Mutations in a nanobody designed against a DUF4219 domain-containing protein

Target, a DUF4219 domain-containing protein from Pentapetalae: MATGNTQTTIPKLFKDNYDHWCIQMRALLGAQDAMDMVEDGYEESTSKQTEATMTDTRRKIIQSDRKKDCKAKSILYQGPDEATFEIIAPLKTSKEVWETLHKTYRGVDKVEGIRL

Starting nanobody, numbered sequentially along the chain: QVQLQESGGGLVQAGGSLRLSCAASGNISDIRFMGWYRQAPGKERELVAGINEDGIAYYADSVKGRFTISRDNAKNTVYLQMNSLKPEDTAVYYCAVYIEVEGSPNRIERYWGQGTQVTVSS

All structures and binding outcomes described here were computed from models of the complex, and none was measured.

1. The first mutant carried F33Y in CDR1, where Phe33 lay against target Phe85 and Ala89. Predicted affinity was essentially unchanged, and the starting design remained the parent. Tyrosine kept the same contacts, suggesting that the ring did the work and the hydroxyl added little.

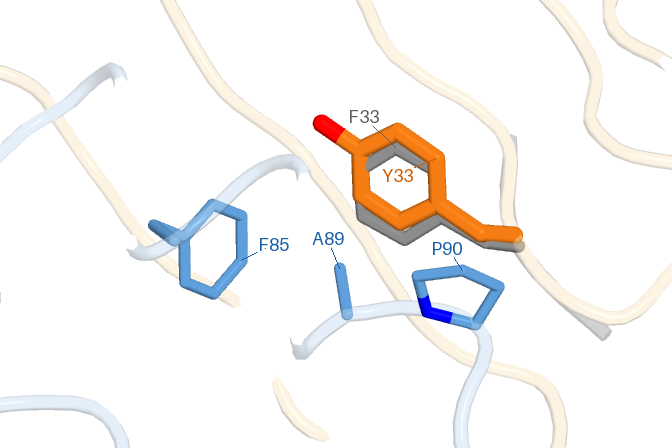
F33Y beside target Phe85, Ala89 and Pro90, with the old side chain gray, the new one orange and target residues blue. In every panel, a dashed line is a polar contact in that particular model; some don't hold up in repeat predictions, and the text doesn't count them.

2. N52R and Y58G were combined in CDR2. Asn52 touched and hydrogen-bonded to target Tyr77, while Tyr58 rested on target Phe85. The mutant greatly underperformed in silico and was discarded. No reliable binding mode emerged. Crowding by the long arginine or loss of the ring's packing could have been responsible, but the two could not be separated.

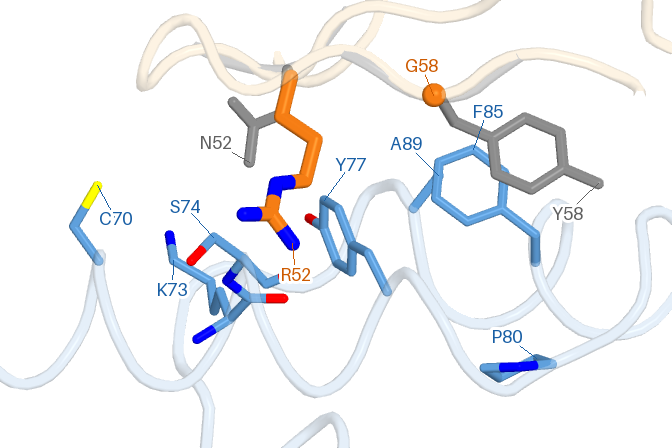
N52R and Y58G superimposed on the parent's pose, near target Tyr77, Pro80 and Phe85.

3. D54I in CDR2 was paired with R110H in CDR3. Asp54 formed a salt bridge with target Lys73, and Arg110 another with target Glu86. Predicted affinity decreased sharply, so the parent was kept. The complex could not be modelled with confidence. Isoleucine offers lysine no polar partner, and histidine is shorter than arginine and mostly neutral, so either mutation may have contributed.

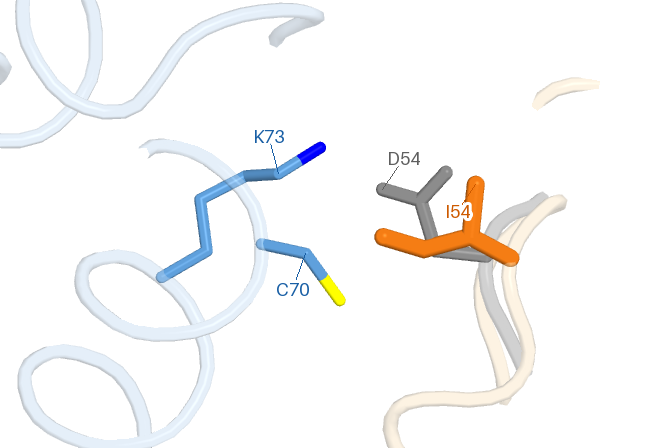
D54I superimposed on the parent's pose, beside target Cys70 and Lys73.

4. D54L and I56L altered the Lys73 salt bridge partner together with a CDR2 isoleucine that lay along target Cys70, Lys73, Ser74 and Tyr77. This pair underperformed by a wide margin in silico and was dropped. Its placement on the target was uncertain. Leucine at 54 cannot hydrogen-bond to lysine through its side chain, and the shifted branch at 56 might fit the helix less well; neither effect was isolated.

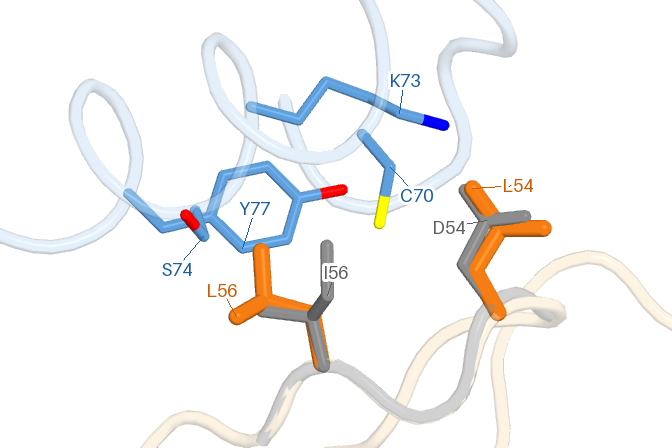
D54L and I56L superimposed on the parent's pose, with target Cys70, Lys73, Ser74 and Tyr77.

5. Y58R replaced the tyrosine resting on target Phe85, while G103P changed a CDR3 glycine with no persistent target contact. Predicted affinity increased, and the double mutant became the parent. Arg58 still touched Phe85 and added hydrogen bonds to the backbone of target Tyr77 and Pro80, plausibly because its long side chain could reach their carbonyls. Pro103 made no lasting contact either, and this mutant alone could not apportion the gain.

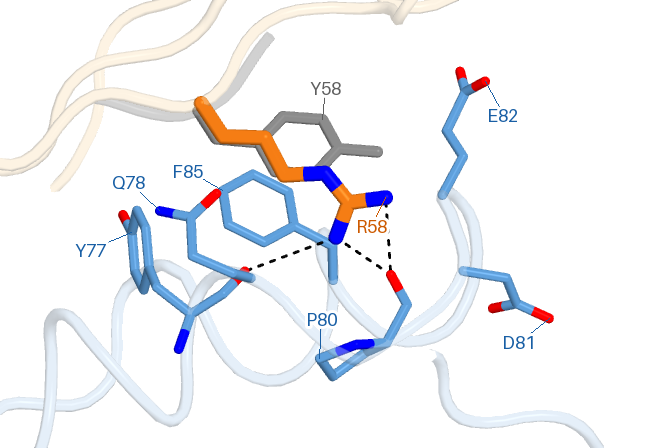
Y58R among target Tyr77, Gln78, Pro80, Asp81, Glu82 and Phe85.

6. D54W was tested alone. In this parent, Asp54 touched target Cys70 as well as pairing with target Lys73. A large decrease in predicted affinity ruled the mutant out. It yielded no dependable complex, which suggested that a bulky, largely nonpolar ring was a poor substitute for a small polar group beside the lysine.

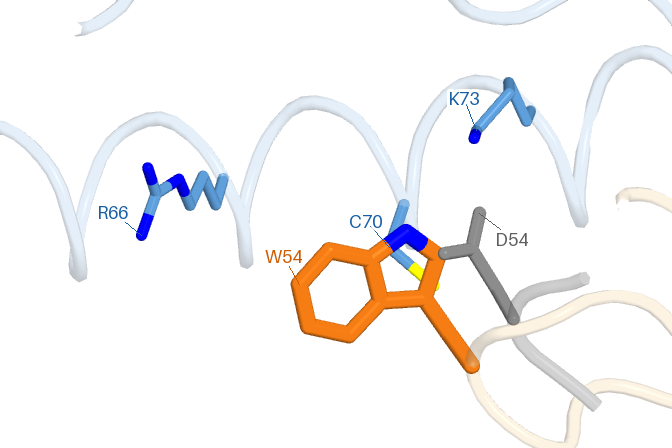
D54W near target Arg66, Cys70 and Lys73.

7. R32W changed a CDR1 arginine that hydrogen-bonded to the backbone of target Pro90 and lay against Pro90 and Lys92. The mutant fell far short of the parent in silico and was not retained. No convincing binding geometry was found. The rigid indole may have been harder to accommodate against this target loop than a flexible polar chain.

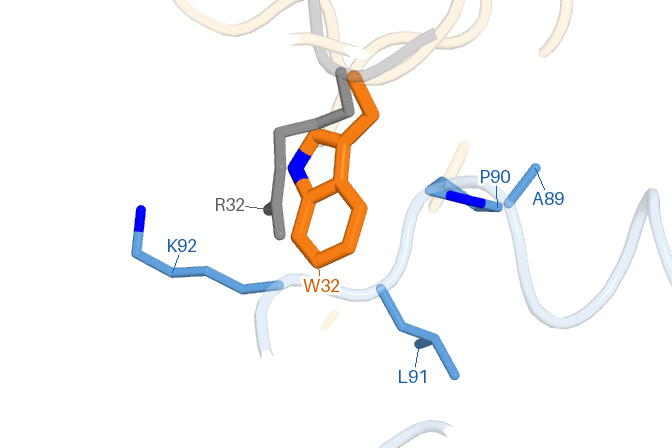
R32W superimposed on the parent's pose, beside target Ala89, Pro90, Leu91 and Lys92.

8. R58Y restored the original tyrosine while keeping Pro103. The arginine it replaced had touched target Phe85 and bonded to the backbone of target Tyr77 and Pro80. Predicted affinity decreased, and Arg58 stayed. Tyrosine preserved only the Phe85 contact. This reversal showed that arginine contributed in its own right, probably through the backbone hydrogen bonds.

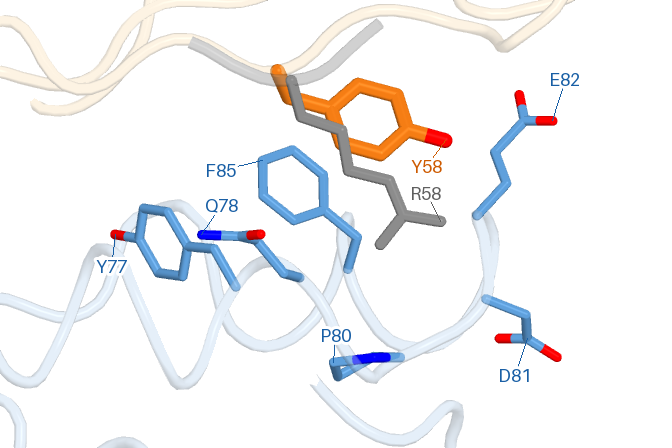
R58Y with target Tyr77, Pro80, Glu82 and Phe85.

9. Y98M altered CDR3, where Tyr98 sat against target Pro90. The mutant outperformed the parent in silico and took its place. Met98 kept the Pro90 contact and also reached target Glu86. Its flexible, nonpolar side chain may have followed this surface more closely than a flat ring could.

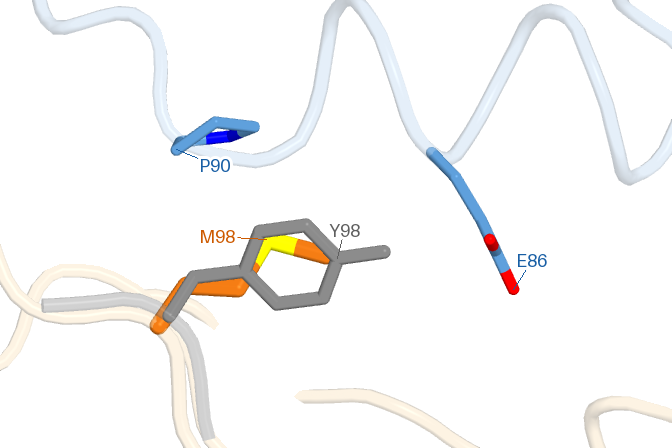
Y98M next to target Glu86 and Pro90.

10. I108K replaced another CDR3 residue in contact with target Pro90. Predicted affinity decreased steeply, and Ile108 was retained. Lys108 still touched Pro90, and the binder's Phe33 now did too, so lost contacts did not explain the result. One possibility was the cost of placing a charge against nonpolar proline.

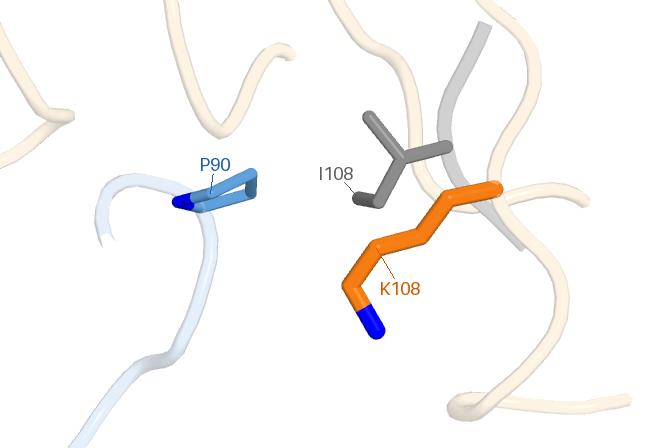
I108K next to target Pro90.

11. R58F exchanged the arginine that bonded to the target backbone at Tyr77 and Pro80 for phenylalanine. The mutant underperformed heavily in silico and was set aside. Phe58 touched target Glu82 and Phe85 but could not make those bonds. Elsewhere, binder Arg32 and Leu47 lost backbone hydrogen bonds with target Pro90 and Glu82, respectively, and binder Asp54 left target Cys70. As with tyrosine, aromatic packing apparently could not replace the arginine's polar anchoring.

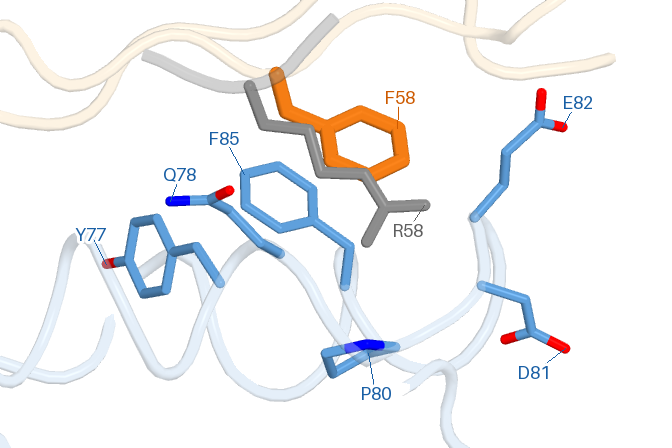
R58F with target Tyr77, Pro80, Glu82 and Phe85.

12. A57T changed a CDR2 alanine that only grazed target Gln78. Predicted affinity increased, making this mutant the new parent. Thr57 formed a backbone hydrogen bond with Gln78, and binder Arg58 gained packing against target Tyr77, although binder Asn52 lost its hydrogen bond to that tyrosine. The branched threonine may have settled this stretch of CDR2 into a more favorable position.

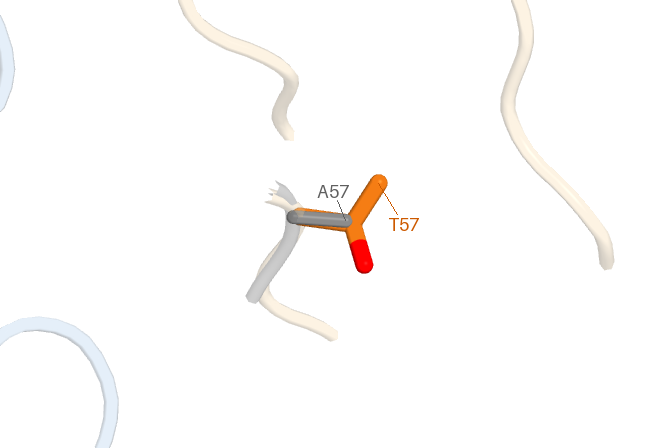
Close-up of A57T, with no target residue near enough to be drawn.

13. R32Y replaced the arginine that bonded to the backbone of target Pro90 and lay close to the like-charged target Lys92. The mutant markedly underperformed in silico, leaving the parent in place. Tyr32 retained only packing against Pro90. Taken with the tryptophan result, this suggested that aromatic rings suited the site poorly, even when they removed a potential charge repulsion.

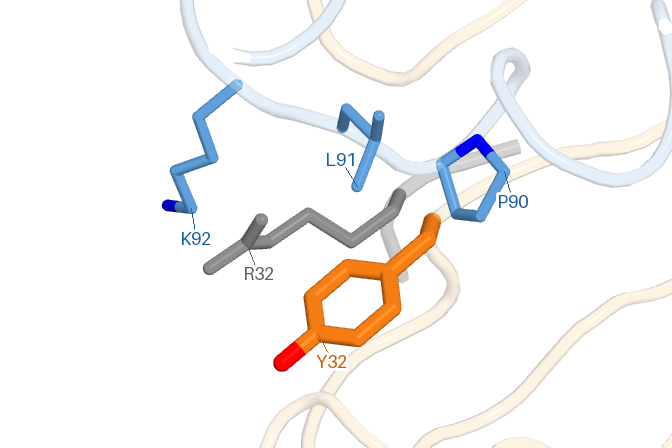
R32Y beside target Pro90, Leu91 and Lys92.

14. R32Q put glutamine in place of the same arginine, alongside target Pro90 and Lys92. Predicted affinity held about level, and Arg32 was kept. Gln32 touched Pro90 without the backbone hydrogen bond, while binder Asp30 and Glu100 gained salt bridges to Lys92. These may have offset the loss. Positive charge at position 32 therefore appeared dispensable when the replacement was flexible and polar.

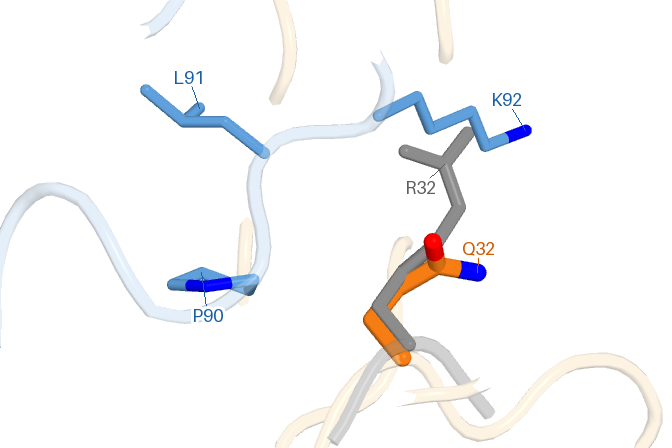
R32Q beside target Pro90, Leu91 and Lys92.

15. I56V shortened the side chain lying along target Cys70, Lys73, Ser74 and Tyr77. The mutant matched the parent in silico and was not adopted. Valine touched the same residues, and binder Asn52 regained its hydrogen bond to Tyr77. The smaller branched side chain seemed sufficient to cover this helix face.

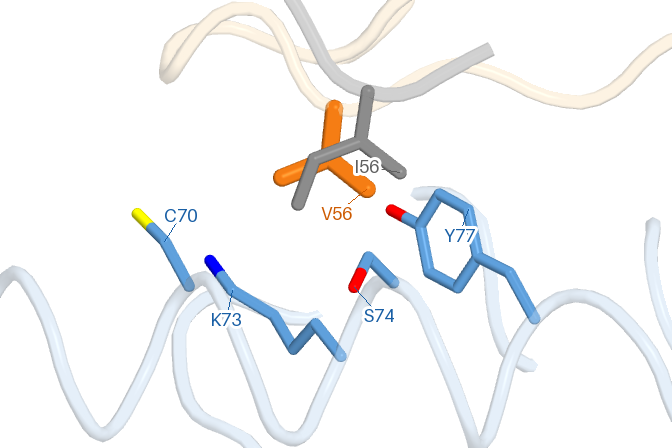
I56V against target Cys70, Lys73, Ser74 and Tyr77.

16. D54N neutralized the aspartate that touched target Cys70 and paired with target Lys73. There was no appreciable change in predicted affinity, so Asp54 remained. Asn54 kept the Cys70 contact and hydrogen-bonded to Lys73. Set against the isoleucine, leucine and tryptophan mutants, this implied that a small polar partner mattered more than a formal charge.

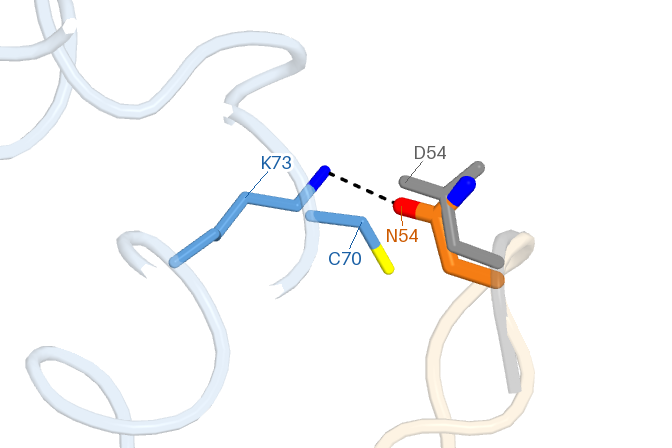
D54N beside target Cys70 and Lys73.

The best design was mutant 12, carrying A57T, Y58R, Y98M and G103P. It far outperformed the starting nanobody in silico, although its predicted interface was only moderately confident.

Final nanobody: QVQLQESGGGLVQAGGSLRLSCAASGNISDIRFMGWYRQAPGKERELVAGINEDGITRYADSVKGRFTISRDNAKNTVYLQMNSLKPEDTAVYYCAVMIEVEPSPNRIERYWGQGTQVTVSS

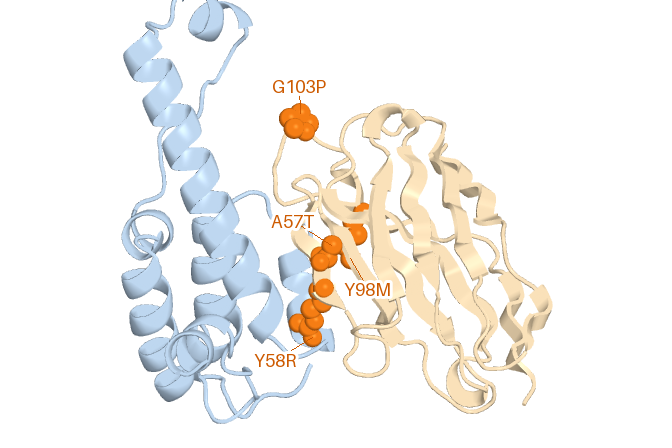
The final complex, with the target pale blue, the binder pale orange and side chains that differ from the start shown as orange spheres.

The predictions favored a binder that combined polar anchors with close nonpolar packing. In CDR2, they favored arginine at 58 to reach the backbone of target Tyr77 and Pro80, threonine at 57 by target Gln78, isoleucine or valine at 56 against the helix, and aspartate or asparagine at 54 facing target Lys73. The target's Phe85, Ala89 and Pro90 surface was best served by phenylalanine or tyrosine at binder position 33, methionine at 98 and isoleucine at 108, with arginine or glutamine at 32 beside the Pro90 loop.

Binder Tyr37 and Arg110 supplied polar partners for target Glu86, and binder Leu47 met target Glu82 and Phe85, but their individual importance was not tested. Nor was a benefit of Pro103 established. The models disfavored aromatic residues at 32 and 58, large hydrophobic residues at 54, and lysine at 108.